Q: An aspartate on a loop of the target sits among a serine, an arginine and a tyrosine from the binder. What are these two molecules?

A: The target is a MEDS domain-containing protein from Solirubrobacter, possibly just one domain of it, and the binder is an antibody Fv. All the structures and changes in binding here come from prediction, not measurement.

Q: The target sequence is: MDSALESAFPGAACPHVAVLLPTPAEVAPTLASFYALGAKRNGWLFHRSLAGHADTDRASLTAAGLDVAQLEADGRMVFSEIELTISVEDYVHAWEPEFEAALARGFDAAWWARFPIGPDAEIIERSVDYDRAWDDHFHDRPCVSLCLFIVGDLERDHRAAQLALTHDTVLSG

The starting design is: VH: EVQLQQSGAELVKPGASVKLSCTASGFDISEASMHWVKQRPEKGLEWIGRIYKGYGLLKYDPKFQDKATITADTSSNTAYLQLSSLTSEDTAVYYCAGIIEGGDEYWGQGTTLTVSS VL: DIQMTQSPASLSASVGETVTITCRASGNIDDDLAWYQQKQGKSPQLLVYNADNLEDGVPSRFSGSGSGTQYSLKINSLQPEDFGSYYCQHDESGRLTFGGGTKLEIK

Here is the predicted structure of the unmutated complex.
């Protein structure tokens, strides 16, 4: 996984990478590897959590070997909670001041990831809208985006498979 | 081993309320889409609504919006269906079904509700 | 809202026959259609998802087909354990819509 991630993120553009995971157990290790790579490359790390889940996400990443406490203390990692009732506009723009402040502090790019796109059709459809608006707004900005999919969810609902195929690079975990 | 265990049969009077339960083992309901389905013999399967607590999603079929309240308690790993102002039209079997991350789907055994004076 | 019209409402057949159940959507559902089997006194069980994918453990005598607004479930070489009710289902943004059902009875 680590060397595949390094190859997918060669450094210049704002790549949008999908990773297809065999099981949910691979989510935290994959995210930890992504954020570790971002930290190594002078990245500002942004993790989008569902409302009420930021502490669970911190614990999962810590268990997977990422030094979350140190990264947060250094101002290098941020956990941001959202509710899925958030507008597409706010999803994209509410965090822009924080992103700009991070670049002004000298980080080379944002390293941005979110929760896996799950089996529920409403989550899939909302994710399509969020993902497109994110790409449209940030494609020429210094940010790196990672989207996670679980193979069984793609098999169950081909709309999730269609979303995964719209990404610049698709990796198998 | 994954299982959804529903509460036992209920016999209630018209006008009352009832709360049916669905307890999961083998997965965390906060990471599952939990659905409720009503079945009257002559009407087939009717979707009532769904809660996906991990994503904050709650949706009802309009026919059930003033009848049903779906909740979940992650500490007991249990989803609930509360039905209010019961009438004979509410006499049915009620199923819970869960769709978990990875796409697997599980159904409870059903709970029979009888509304009778 | 998408509505699902299932036919026939009931069907009598003998063991060894081939039967076909159909489901029509009121608008294009882009193969987002499932088939469920429900035996008497039991909960529904998923047979087919995405119109034509068999769930693990489902016998190969079951097959789903169709596209757009028209879908079918075919059961080849009907067995005694296949009697029961069958439902199609569409998932529209987390809202599940079931067809009216087909009761399959032994002749």

How are residues labelled?

A: H: marks the heavy chain and L: the light chain, each numbered sequentially rather than by an antibody scheme. Target residues have no prefix, so that aspartate is Asp120. Each round starts from the best design so far and is compared with it.

Q: Tell me plainly whether H:Lys53Ile helps or harms binding.

A: It is predicted to help, and it is kept. In CDR-H2, the lysine has no steady contact, and the isoleucine only grazes Ala51. The gains are nearby: H:Ser30 hydrogen-bonds to His53, H:Glu31 packs against that histidine, and H:Gly54 forms a backbone hydrogen bond with Ala51. The branched side chain may help the neighbouring loops settle against the target.

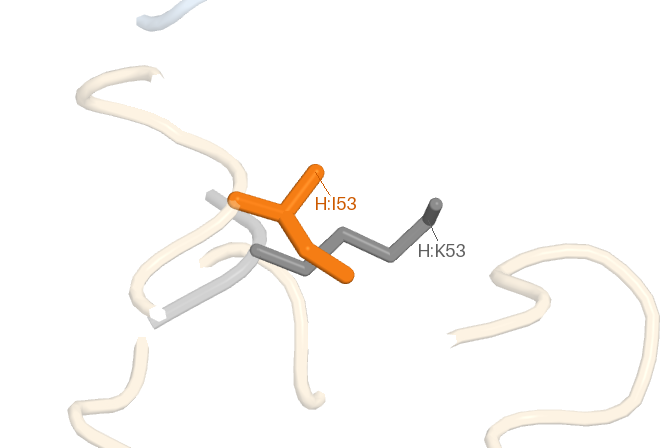
H:Lys53Ile, with the old side chain gray and the new one orange; target residues, blue in these close-ups, are too distant to appear here. Each close-up shows one of several predicted models, with close polar atoms joined by dashes; the description keeps to bonds found in a majority of the models.

Q: Verdict on H:Glu101Tyr?

A: Beneficial in the prediction, so it is carried forward. This CDR-H3 glutamate only brushes a largely nonpolar patch. Tyrosine lies against Phe115, Pro116, Gly118, Pro119 and Ile150, and hydrogen-bonds to the Pro116 backbone. A ring probably suits that surface better than a charge does. Meanwhile, L:Glu55 replaces H:Glu105 as the salt-bridge partner of Arg156.

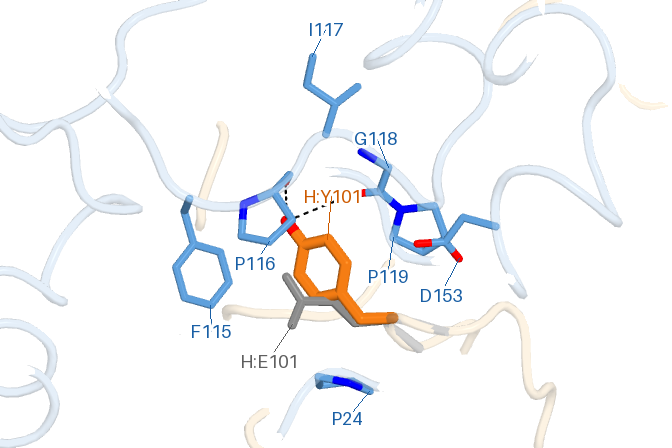
H:Glu101Tyr beside Pro24, Asp153 and the stretch from Phe115 to Pro119.

Q: In the model, does H:Tyr101Leu tighten or loosen the complex?

A: Neither; predicted binding is about the same, and tyrosine stays. Leucine gives up the hydrogen bond and the contacts with Gly118 and Pro119, but still covers Phe115, Pro116 and Ile150 and adds Pro24. This suggests that nonpolar packing matters more here than the hydrogen bond.

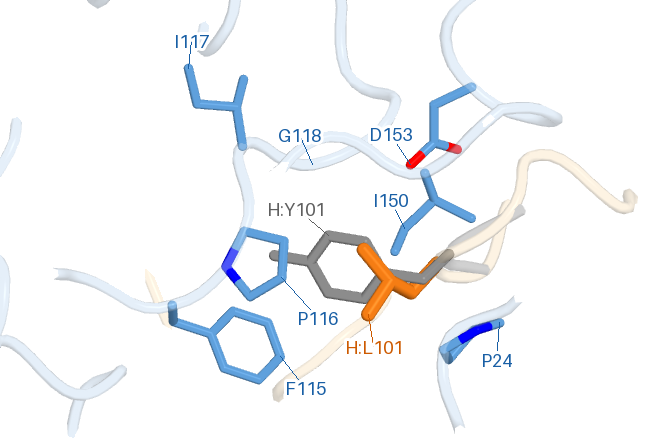
H:Tyr101Leu with Pro24, Phe115, Pro116 and Ile150.

Q: Does H:Ser33Asn make a better or a worse binder?

A: A comparable one by prediction, so serine remains. Both residues touch and hydrogen-bond to Asp120 from CDR-H1. Asparagine also reaches the Pro119 backbone, to no evident benefit. Either small polar side chain seems to satisfy the aspartate.

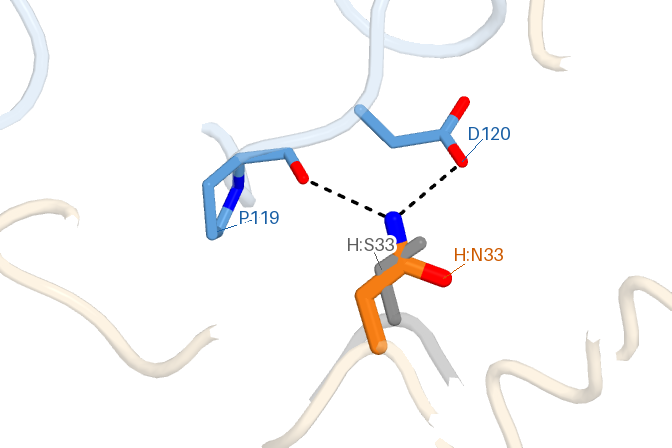
H:Ser33Asn next to Pro119 and Asp120.

Q: Should I worry about H:Gly102Tyr, or welcome it?

A: Worry: binding is predicted to worsen greatly, and it is dropped. This CDR-H3 glycine hydrogen-bonds to Asp153 through its backbone. Tyrosine keeps that bond and adds packing against Pro24 and Ile150, but H:Tyr101 loses Phe115, H:Tyr52 loses Pro119, and H:Ser33 no longer packs against Asp120. Making room for the ring probably unseats these other residues.

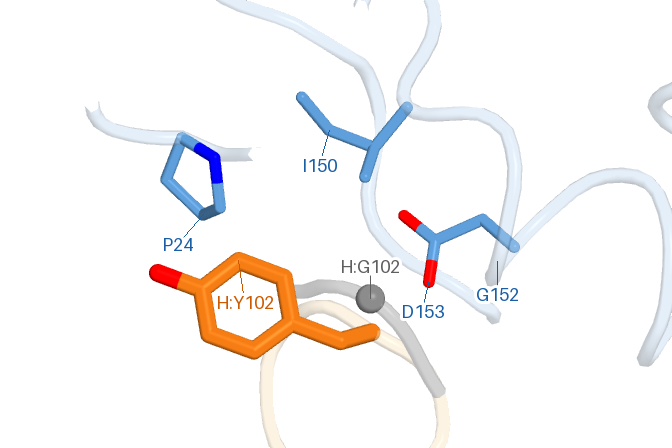
H:Gly102Tyr near Pro24, Ile150, Gly152 and Asp153.

Q: Plainly, do H:Asp28Pro, H:Ala32Ser and H:Gly103Ser together help or harm?

A: They are predicted to do great harm, and none is kept. In CDR-H1, H:Asp28 loses its faint touch on His53, while H:32 has no steady contact before or after. In CDR-H3, H:Ser103 retains glycine's backbone bonds to Asp153 and Arg156, and adds a hydrogen bond to the former and packing against the latter. H:Tyr101 again loses Phe115. The blame cannot be divided among simultaneous substitutions.

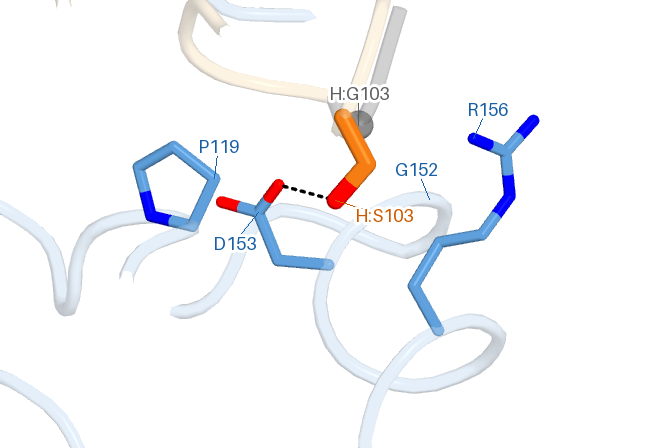
H:Gly103Ser with Pro119, Gly152, Asp153 and Arg156.

Q: Your verdict on H:Gly102Leu?

A: Strongly detrimental in the model, so glycine stays. Leucine keeps the backbone bond to Asp153, adds one to Arg156, and rests against Ile150 and Gly152. Yet H:Tyr101 loses both Phe115 and its bond to Pro116. Since a ring and an aliphatic side chain both fare badly, this turn of CDR-H3 probably needs glycine's small size or backbone freedom.

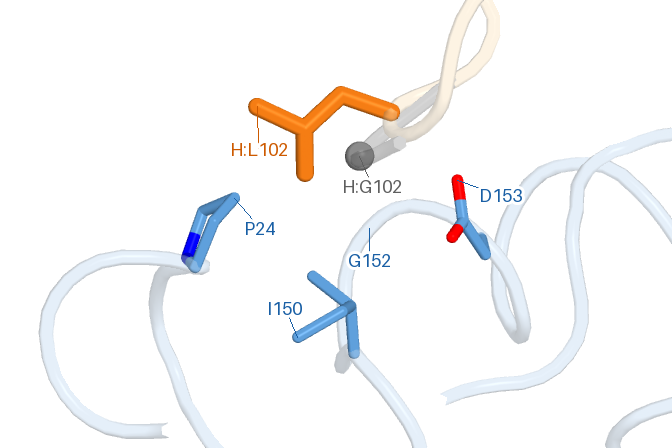
H:Gly102Leu beside Pro24, Ile150, Gly152 and Asp153.

Q: Does H:Gly103Tyr tighten or loosen the modelled complex?

A: It loosens the modelled complex and is set aside. Tyrosine packs against Arg156 but gives up glycine's backbone bond to it, keeping the one to Asp153. Farther off, H:Tyr52 loses Pro119 and H:Tyr55 loses its bond to Pro116. The bulk may shift how the heavy chain sits on that target loop.

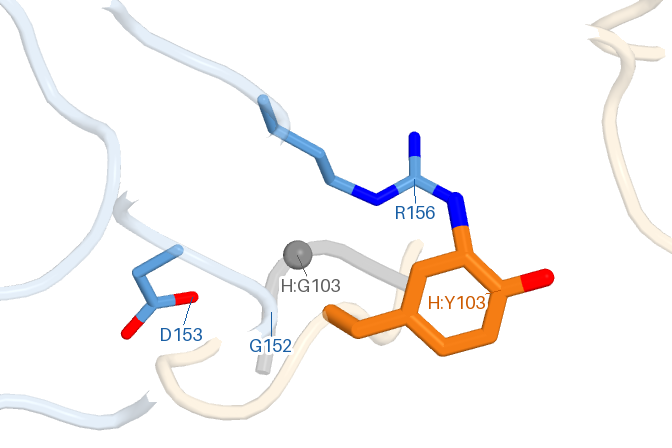
H:Gly103Tyr near Gly152, Asp153 and Arg156.

Q: Do H:Leu57Ser, H:Gly103Ala and L:Ser93Arg make a better or a worse binder?

A: A far worse one by prediction, and all are discarded. In CDR-H2, H:Ser57 trades leucine's packing against Glu122 and Ile123 for a hydrogen bond to Glu122. H:Ala103 keeps its backbone bonds and touches Arg156. In CDR-L3, L:Arg93 turns a hydrogen bond with Glu125 into a salt bridge. H:Tyr101 loses Phe115 and Pro119. Lost nonpolar packing may outweigh the polar gains, though no single substitution can be blamed.

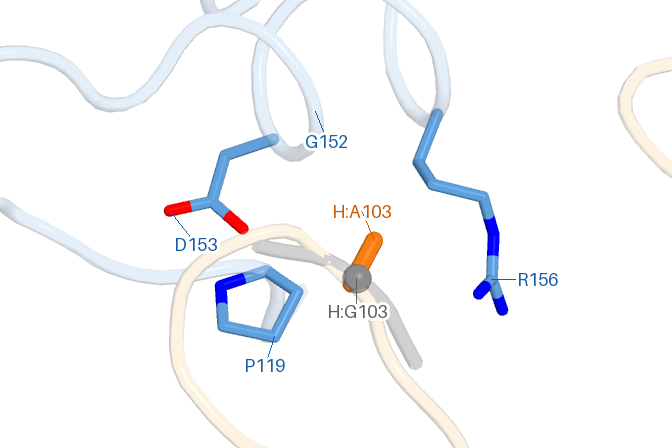
H:Gly103Ala with Pro119, Gly152, Asp153 and Arg156.

Q: Is H:Asp28Ala cause for worry or for hope?

A: Worry, since predicted binding falls sharply, and the aspartate is retained. It only grazes His53, and alanine has no steady contact. Elsewhere, H:Tyr55 swaps Ile82 for Phe115, which H:Tyr101 loses. These contacts do not explain so large a drop. The aspartate may support the shape of CDR-H1, which would also fit the earlier combination with proline here.

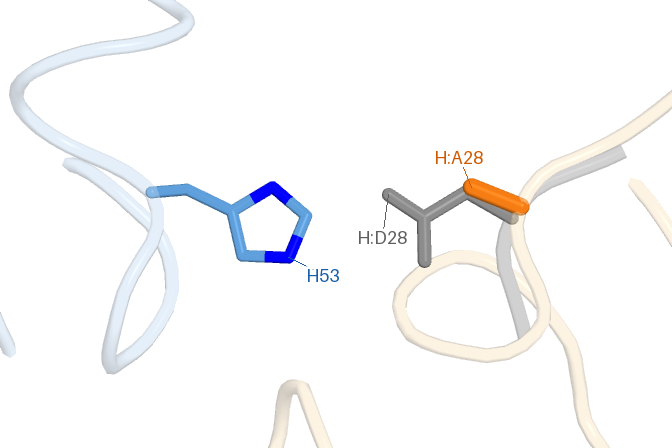
H:Asp28Ala near His53.

Q: Tell me plainly whether H:Ile99Val, L:Asn50Tyr and L:Ser93Arg help or harm.

A: Together they are predicted to harm, and none is adopted. In CDR-H3, H:Val99 packs against Pro119 as isoleucine does. In CDR-L2, L:Tyr50 exchanges asparagine's bond to the Glu155 backbone and its contact with Arg156 for packing against Asp157 and His158. L:Arg93 again forms a salt bridge with Glu125. Losing the backbone bond could be the cost, but this round does not isolate it.

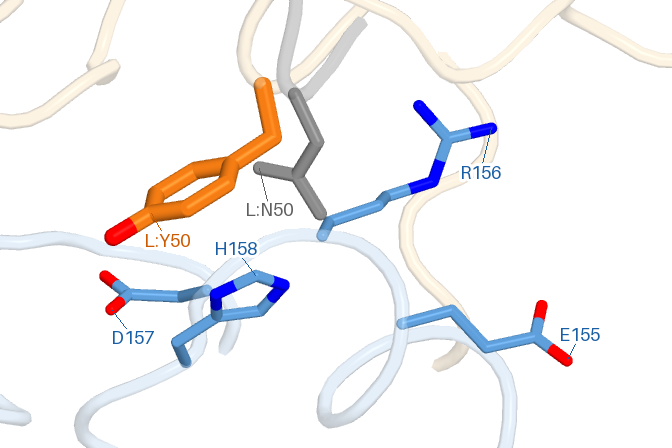
L:Asn50Tyr beside Glu155, Arg156, Asp157 and His158.

Q: Verdict on H:Tyr52Phe, L:Asp31Gly and L:Ser93Trp?

A: Beneficial by prediction, and all are carried forward. In CDR-H2, H:Phe52 keeps tyrosine's packing against Pro119, Asp120 and Ile123. In CDR-L1, L:Gly31 just brushes His158, where aspartate has no steady contact. L:Trp93 gives up serine's bond to Glu125 and spreads over Ala121, Ile124, Glu125 and Arg159. H:Tyr101 also gains Ile117, and the L:Asp91 backbone bonds to Arg159. The broad ring lying against the target's helices is a plausible contributor, but the credit belongs to the set.

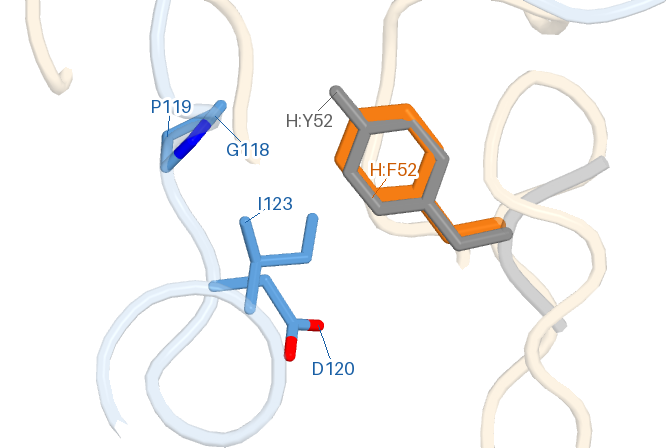
H:Tyr52Phe with Gly118, Pro119, Asp120 and Ile123.

Q: In the model, does H:Tyr55Pro tighten or loosen the complex?

A: It loosens the predicted complex, so tyrosine stays. From CDR-H2, tyrosine nestles among Leu50, Ile82, Leu84 and Ile123 while hydrogen-bonding to the backbone of Pro116 and Gly118. Proline gains a backbone bond with Leu84 but loses Ile82 and tyrosine's hydrogen bonds, and H:Tyr101 slips off Phe115 and Ile117. This hollow seems to favor a long ring with a polar tip.

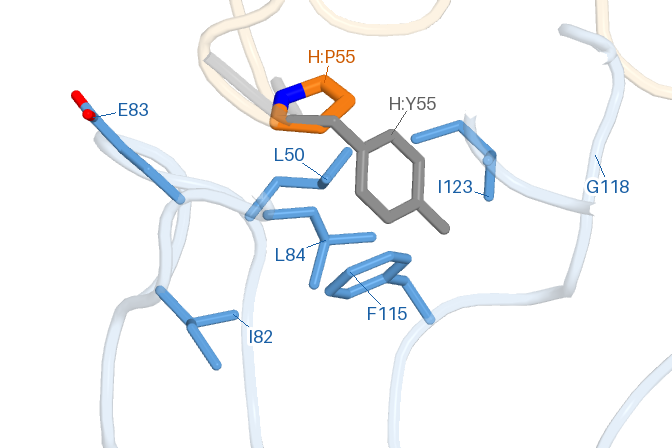
H:Tyr55Pro among Leu50, Ile82, Leu84, Phe115, Gly118 and Ile123.

Q: Do H:Ile99Glu, H:Tyr101Asn and L:Asn50His yield a better or a worse binder?

A: A far worse one in the prediction, and they are dropped. H:Glu99 scarcely reaches Pro119, which isoleucine packs against. H:Asn101 replaces tyrosine's broad packing with hydrogen bonds to Asp153 and the Gly118 backbone. L:His50 bonds to His158 instead of the Glu155 backbone, and H:Asp104 loses a salt bridge with Arg156. Polar groups facing the nonpolar patch are a likely cause, consistent with the earlier results at H:101, though the effects cannot be separated.

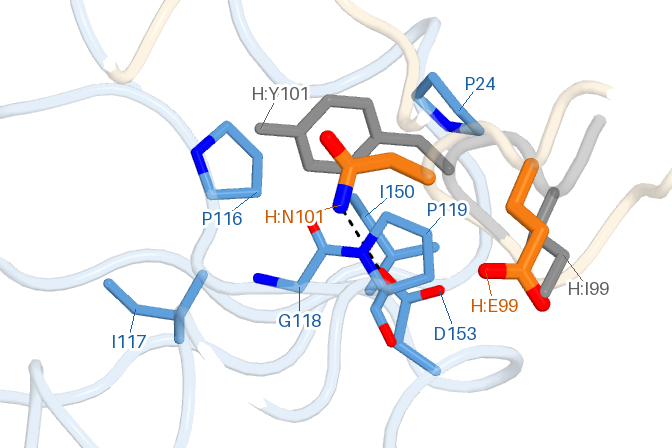
H:Tyr101Asn and H:Ile99Glu near Pro24, Pro116, Gly118, Pro119, Ile150 and Asp153.

Q: Which design is best overall?

A: The one carrying H:Tyr52Phe, H:Lys53Ile, H:Glu101Tyr, L:Asp31Gly and L:Ser93Trp. It is predicted to bind far better than the starting design, and its interface is modelled with confidence.

Its sequence is: VH: EVQLQQSGAELVKPGASVKLSCTASGFDISEASMHWVKQRPEKGLEWIGRIFIGYGLLKYDPKFQDKATITADTSSNTAYLQLSSLTSEDTAVYYCAGIIYGGDEYWGQGTTLTVSS VL: DIQMTQSPASLSASVGETVTITCRASGNIDGDLAWYQQKQGKSPQLLVYNADNLEDGVPSRFSGSGSGTQYSLKINSLQPEDFGSYYCQHDEWGRLTFGGGTKLEIK

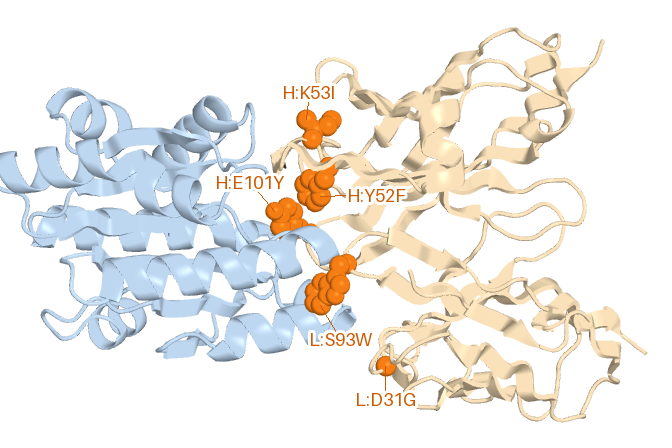
The final complex, with the target pale blue, the binder pale orange and the side chains that differ from the start as orange spheres.

Q: What does this target want from a binder?

A: The predictions favor nonpolar cover on both sides of the loop running from Phe115 to Asp120. That means tyrosine or leucine at H:101, tyrosine at H:55, and an aromatic ring at H:52, with H:Ile99 against Pro119 and H:Leu57 against Ile123. Isoleucine is preferred to lysine at H:53, and L:Trp93 is favored as part of its combination.

Around that core, the best model pairs Asp120 and Glu122 with H:Arg50, Glu122 with H:Lys59, Arg156 with H:Asp104 and L:Glu55, and Arg159 with L:Asp32. Serine or asparagine serves at H:33, while glycines at H:102 and H:103 offer their backbone to Asp153.

The predictions argue against bulk at those glycines, proline at H:55, small or charged polar residues at H:101, and removing H:Asp28 just because it looks idle. They also warn against trusting a new contact that comes at the expense of the packing next door.